The target is an ABM domain-containing protein from a Candidatus Saccharibacteria bacterium.

Target sequence: MYRYIWKIKLKGGVTEQDLVDHWRESSTVLQEYPGALGTHLHRTRGEENSYFAVAEWESQAARDAMAEDVNAGVSDRSKRWLKFAKNDDFGLVDPRFAGEEIGVVLPKNQK

Starting binder sequence: SKVKLTEEELEEIEEGAIEALEFGGFIPGILTAIAKAEGDPESAEAVADFARRLFRAKSKEEVRRIVEEFRRAQ

Structure prediction before any mutation:
């Protein structure tokens, strides 16, 4: 499992609902790429207009293939994503962490 | 068929591609080049090749070389 964590600081005048609506549409396109395992948008506790998302992928290679296709901008899927990608509409997008999972501990009591 | 990027646009792409070396992320600034190439298949393929080369780069030196080659060719 590979996780990619990125932060969003909203511009003044952009609402949380505006962000959620746009994020849902753009992320739906990204989730069509092979190896996508979902994404989760969060409010940052203790910081106004701050959010972060955690995207999950089967592997680093799967996410890298998606990012390469999106950066190239010629596939039908990347073109659909680009229609939702407005550079300054929502604020600064800033990657914070990315990495492979190297261990898992689950609850022992799953009744 | 001719995408012309300003020096400021090329500098933004270079800086973004260098940052992408750390996280494998999207290359800031490449979206401008993609938008400029819209509707011209030859220009779109040239920008796609540029973006693929930048994403596959392994070092800052390689990124700078790729950007310089694109600058000279436009």
């Amino acid at each position: 499992m590979y996780r990619y964590i990125w932060k969003i600081k909203l511009k003044g005048g952009v609402t949380e609902q505006d962000l959620v609506d746009h994020w849902r549409e753009s992320s739906t396109v990204l989730q069509e790429y092979p190896g996508a395992l979902g994404t989760h948008l969060h409010r940052t506790r203790g910081e106004e207009n701050s959010y972060f998302a955690v995207a999950e992928w089967e592997s680093q290679a799967a996410r890298d293939a998606m990012a390469e296709d999106v950066n190239a901008g010629v596939s039908d899927r990347s073109k659909r994503w680009l229609k939702f990608a407005k550079n300054d509409d929502f604020g600064l997008v800033d990657p914070r962490f990315a990495g492979e999972e190297i261990g898992v501990v689950l609850p022992k009591n799953q009744k | 068929s001719k995408v012309k990027l300003t020096e400021e646009e090329l500098e933004e792409i270079e800086e973004g591609a260098i940052e992408a070396l750390e996280f494998g992320g999207f290359i800031p600034g490449i979206l401008t080049a993609i938008a400029k190439a819209e509707g011209d298949p030859e220009s779109a393929e040239a920008v796609a090749d540029f973006a693929r080369r930048l994403f596959r780069a392994k070092s800052k030196e390689e990124v700078r070389r790729i950007v310089e080659e694109f600058r000279r060719a436009q």

All structures and binding outcomes described here were computed, not measured.

The first mutant carried R52A, in the binder's third helix, where arginine packed against target A72. Predicted binding was greatly reduced, and no reliable pose emerged. Alanine was probably too short to cover that patch of the target.

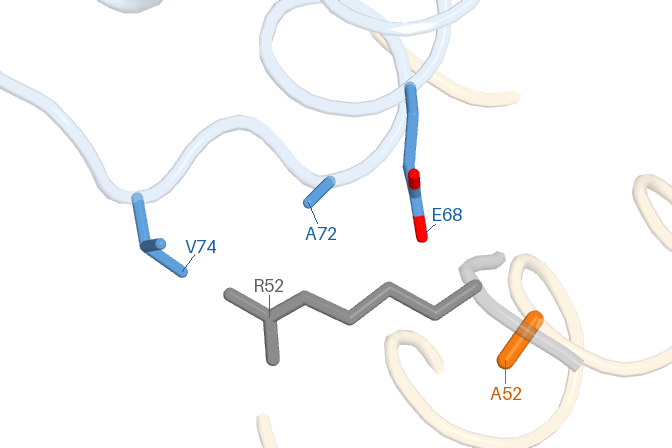
R52A near target E68, A72 and V74, with the old side chain in gray, the new one in orange and target residues in blue. In every panel, a dashed line is a polar contact in that particular model; only those that persist from model to model count as bonds in the text.

The next mutant combined F26G and F55L. F26, in the binder's loop, lay against target M66, A67, V70 and W81, while F55, in the third helix, rested on target D64, A67 and E68. Computed binding went down sharply. The complex could not be modelled with confidence. Losing both aromatic rings likely removed much nonpolar packing, though the share of each is unknown.

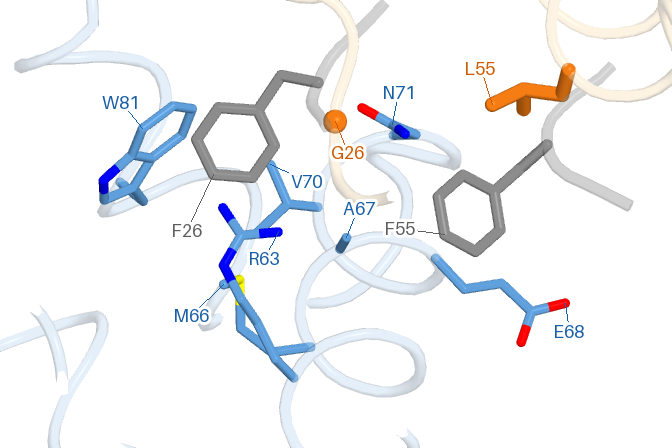
F26G and F55L, with target residues including M66, A67, E68, V70 and W81.

I30N altered a second-helix residue that only grazed target N71. Predicted binding improved, and this mutant became the baseline. Asparagine also just grazed N71, and binder F23 lost contact with target F97, so the contacts did not explain the gain.

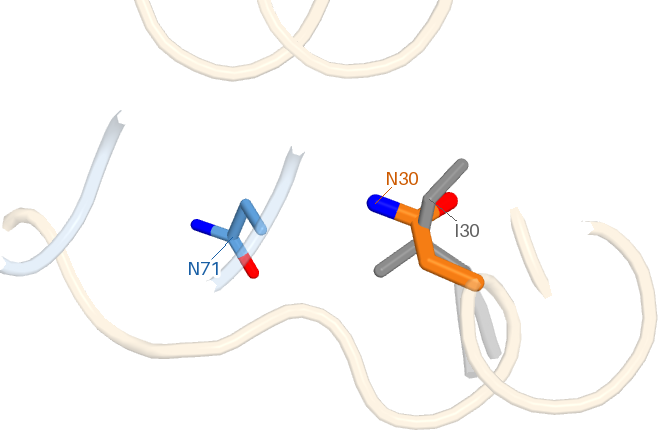
I30N beside target N71.

R56L replaced a third-helix arginine that formed a salt bridge with target E68. It was predicted to diminish binding severely. No dependable pose was found, plausibly because leucine offered the glutamate no charged partner.

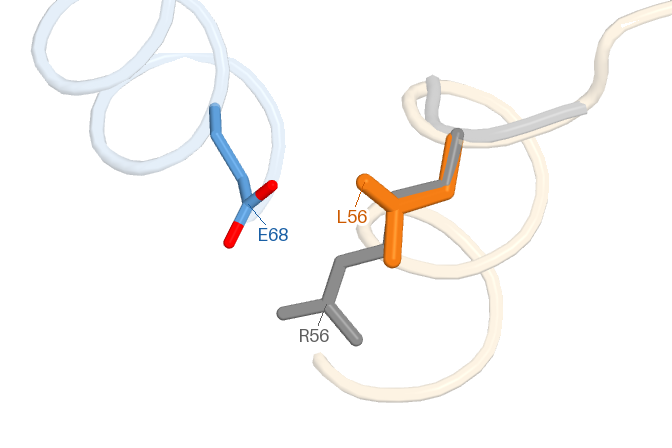
R56L near target E68, with the mutant overlaid on the earlier design's pose.

F26Y came together with A48V. F26 occupied the nonpolar patch around target V70 and W81, and A48, in the third helix, touched target A72 and V74. Computed binding went down, leaving the binder's placement uncertain. Either the added hydroxyl or the branched valine may have crowded a close fit.

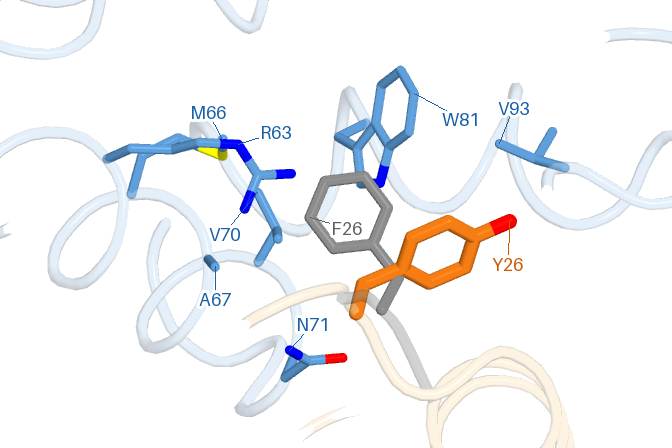
F26Y among target residues including M66, A67, V70 and W81.

P28K changed a second-helix proline that had no consistent contact with the target. Predicted binding was greatly improved, and K28 joined N30 in the baseline. The lysine made no lasting contact either, but binder F26 traded target M66 and A67 for N71 and L82. Removing a rigid proline may have let the adjacent loop settle differently.

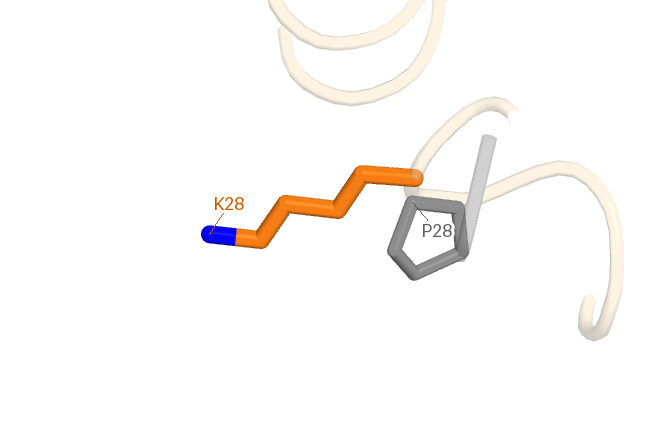
P28K, with no target residue near enough to be shown.

The following mutant paired G25D with A44R. G25, in the loop, made a backbone hydrogen bond to target N71, and A44, in the third helix, brushed target V74. The pair was predicted to boost binding, and both changes entered the baseline. D25 gave up the bond to N71, but packed against and hydrogen-bonded to target Y4 and formed salt bridges with target R63 and R96. R44 lay on target V74 and hydrogen-bonded to the backbone of target A72 and G73. An acid between two arginines and a hydrogen-bond donor beside a target loop both made chemical sense, but neither was tested alone.

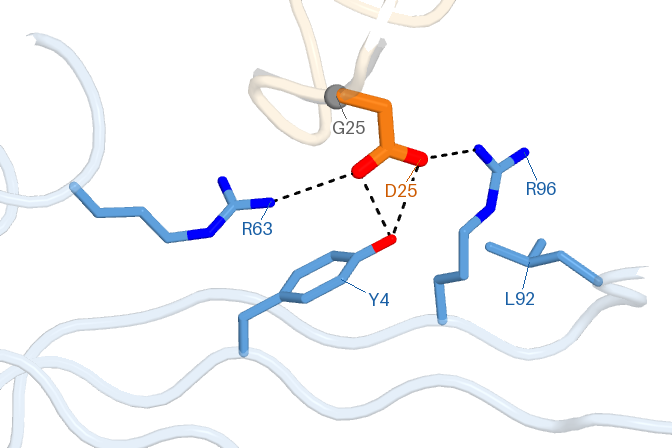
G25D with target Y4, R63, L92 and R96.

G24N and I27T both fell in the binder's loop. The backbone of G24 hydrogen-bonded to target R63, while I27 packed against target N71 and bonded to it through its backbone. Computed binding dropped steeply. N24 kept the bond to R63 and added one to target D64, but T27 scarcely reached N71. The lost hold on N71 may have outweighed the new bond, or the loop may have needed glycine's flexibility.

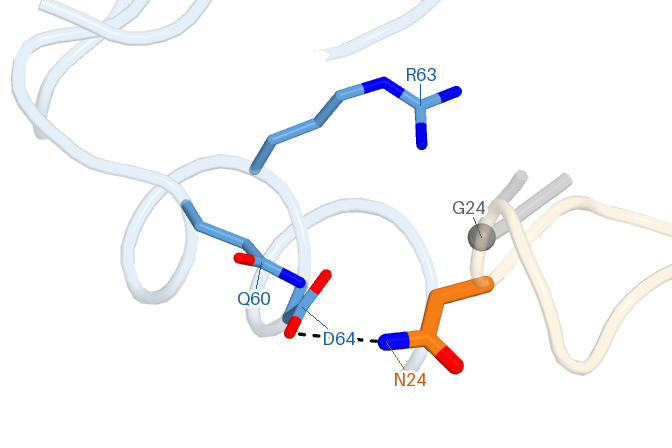
G24N with target Q60, R63 and D64.

D25E was tested with R56Y. D25 engaged target Y4, R63 and R96, and R56 paired with target E68. Predicted binding was much reduced. The longer E25 still bonded to Y4 and R96 but lost the salt bridge to R63. Y56 hydrogen-bonded to E68, whose salt bridge passed to binder R52. Either rearranged charge pair could have been responsible.

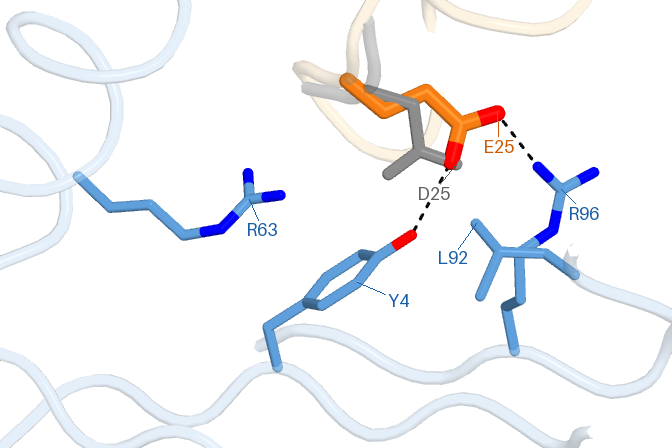
D25E with target Y4, R63, L92 and R96.

Another mutant combined F23I and R44D. F23, in the first helix, packed on target R96 and made a backbone hydrogen bond to target R63, while R44 held the target loop from A72 to V74. These changes were predicted to diminish binding greatly, and gave no trustworthy pose. Isoleucine lacks a flat ring to lay against arginine, and aspartate cannot donate hydrogen bonds to backbone carbonyls, so both may have contributed.

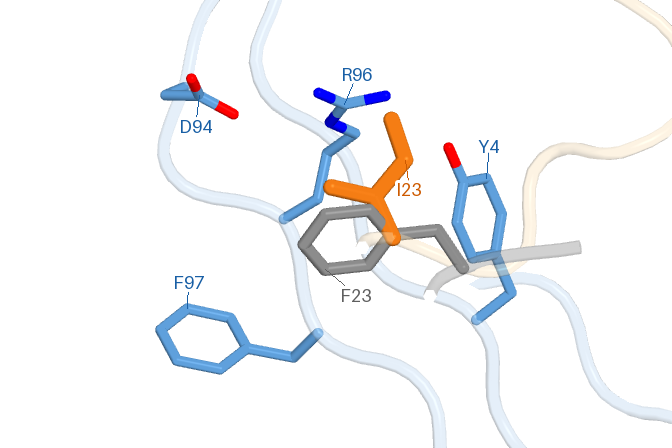
F23I near target Y4, D94, R96 and F97, with the mutant overlaid on the earlier design's pose.

A48L enlarged the binder alanine that sat against target A72. Computed binding went far down. No convincing complex formed, which suggested that the third helix approached the target too closely here to admit leucine.

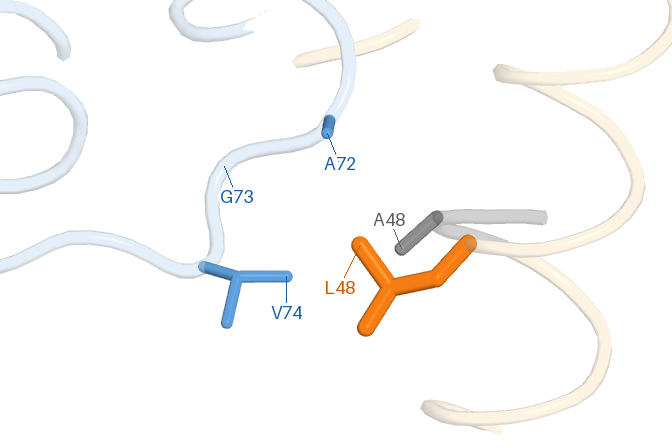
A48L with target A72, G73 and V74.

A48L appeared again alongside L31I, at a second-helix leucine that packed on target K86. Predicted binding fell heavily, and the pose was unresolved. Since A48L had done as much alone, little could be learned about I31.

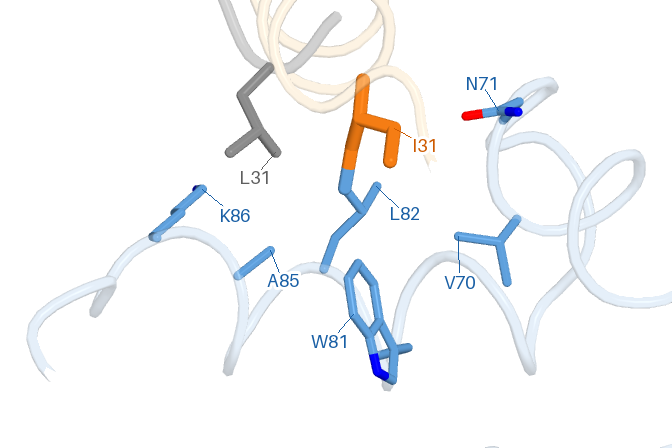
L31I with target residues including W81, L82, A85 and K86.

E22R reversed the charge of a first-helix residue that made no regular target contact. Predicted binding was essentially unchanged, and the baseline kept E22. The arginine only skimmed target A98, consistent with a position outside the main interface.

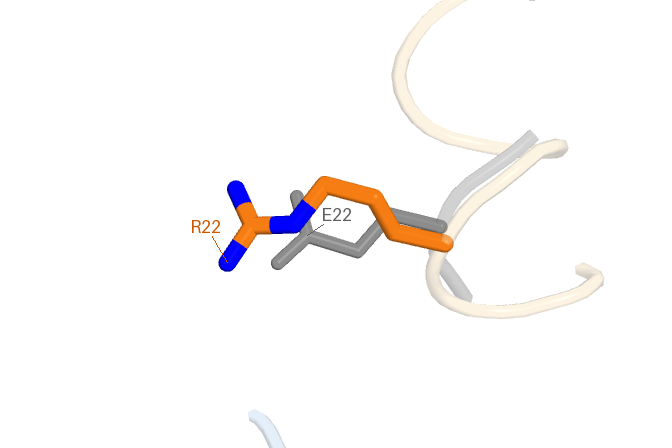
E22R, with no target residue within drawing range.

V63I added a methyl group in the binder's fourth helix, at a residue with no stable target contact. Computed binding went down by a wide margin. I63 likewise stayed off the target, yet binder F26 lost target N71 and L82, and binder L31 lost target K86. The extra bulk may have altered the binder's own packing and displaced these residues.

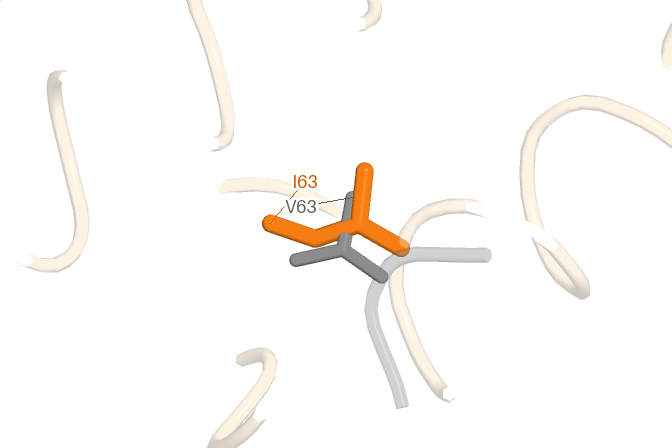
Binder V63I, with no target residue close enough to appear.

E19P replaced a first-helix glutamate that formed a salt bridge with target R96. Predicted binding was reduced. Proline hardly touched R96, and binder D25 lost its salt bridge to target R63. The missing charge and proline's tendency to distort helices were both plausible causes.

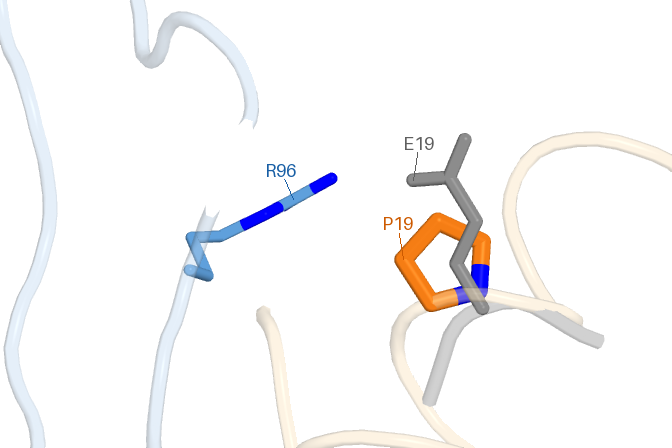
E19P beside target R96.

F23H and R44E changed the ring lying on target R96 and the arginine bonded to the backbone of target A72 and G73. Together they were predicted to diminish binding. H23 made only glancing contacts, with target Y2, Y4, R96 and A98, and E44 left the backbone for a salt bridge with target K79. Binder F26 also slipped off target N71 and L82. The new charge pair apparently did not repay these losses.

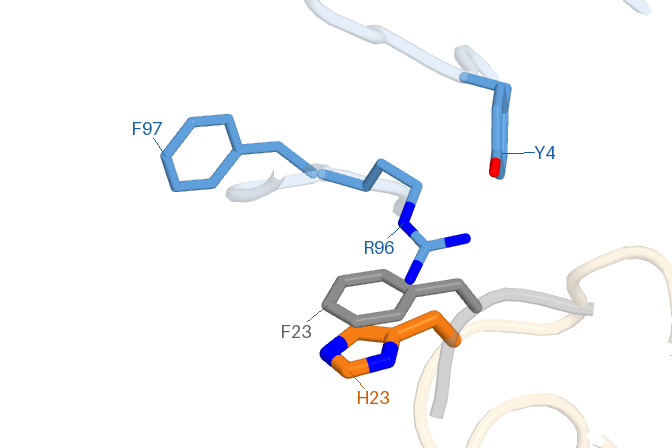
F23H with target Y4, R96 and F97.

F26M and I27S altered neighboring loop residues. F26 packed on target V70, N71, W81 and L82, and I27 on N71. Computed binding declined sharply. M26 reached target A67 but lost L82, S27 kept only the backbone bond to N71, and binder L31 left target K86. Poorer packing at either loop position could have accounted for the decline.

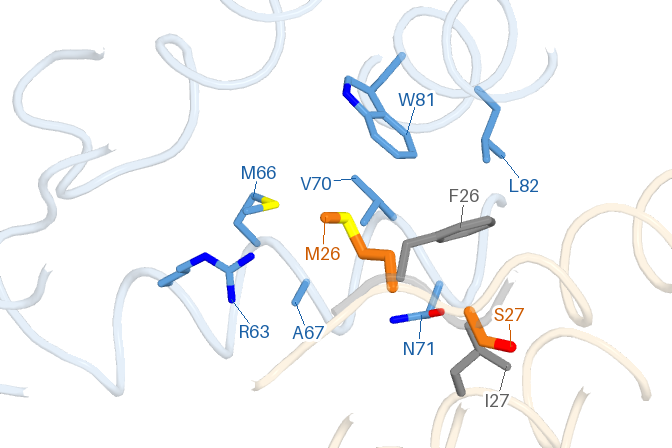
F26M and I27S, with target residues including A67, V70, N71, W81 and L82.

I27Y replaced the isoleucine that both packed on and hydrogen-bonded to target N71. Predicted binding was strongly reduced. Tyrosine still lay against N71, but the backbone bond disappeared, as did the contacts of binder F26 with target L82 and binder L31 with target K86. The larger ring probably pushed the loop out of position.

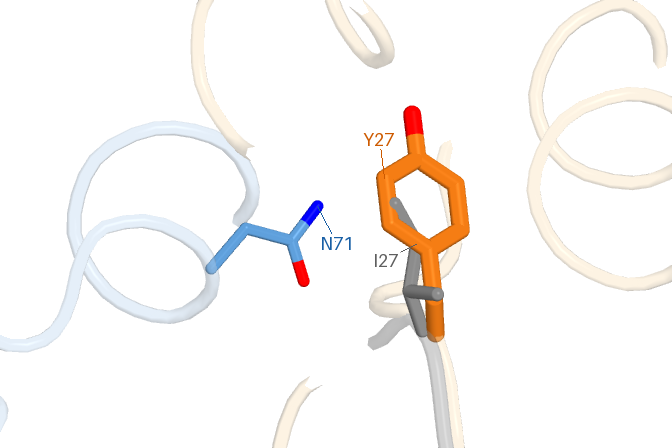
I27Y beside target N71.

The best design overall was the baseline carrying G25D, P28K, I30N and A44R. Its predicted binding was greatly improved over the start, and its interface was modelled with confidence.

Final binder sequence: SKVKLTEEELEEIEEGAIEALEFGDFIKGNLTAIAKAEGDPESREAVADFARRLFRAKSKEEVRRIVEEFRRAQ

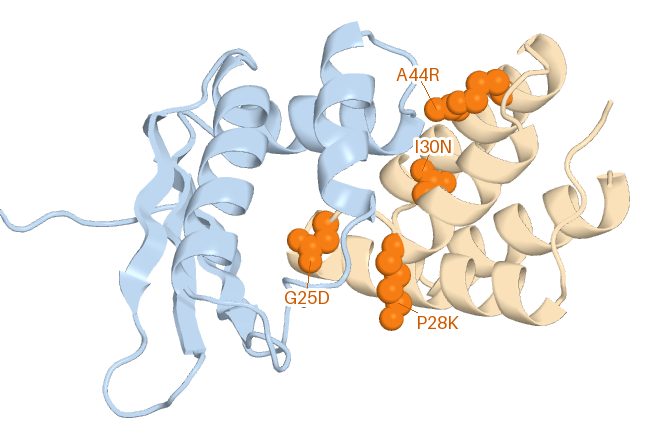
The whole final complex, with the target in pale blue, the binder in pale orange and side chains that differ from the start as orange spheres.

The predictions favored a binder whose loop met both a basic and a nonpolar patch of this target. At the basic patch, binder D25 bridged target R63 and R96, supported by an acid at 19, phenylalanine at 23 and the backbone of G24. At the nonpolar patch, F26 covered target V70, W81 and L82, with I27 holding target N71 and L31 resting on target K86. The binder's third helix did best with a small alanine at 48, a long arginine at 52 against target A72, and a positive charge at 56 for target E68. It also retained F55 over target A67 and R44 against the target's loop backbone. The preferences at 23, 24, 25, 26, 31, 44 and 55 were less certain, because they came only from paired changes.

Away from direct contact, the predictions favored lysine over proline at binder position 28 and asparagine over isoleucine at 30. They argued against added bulk at 27, 48 or 63, proline at 19, and swapping the arginines at 52 and 56 for shorter nonpolar residues.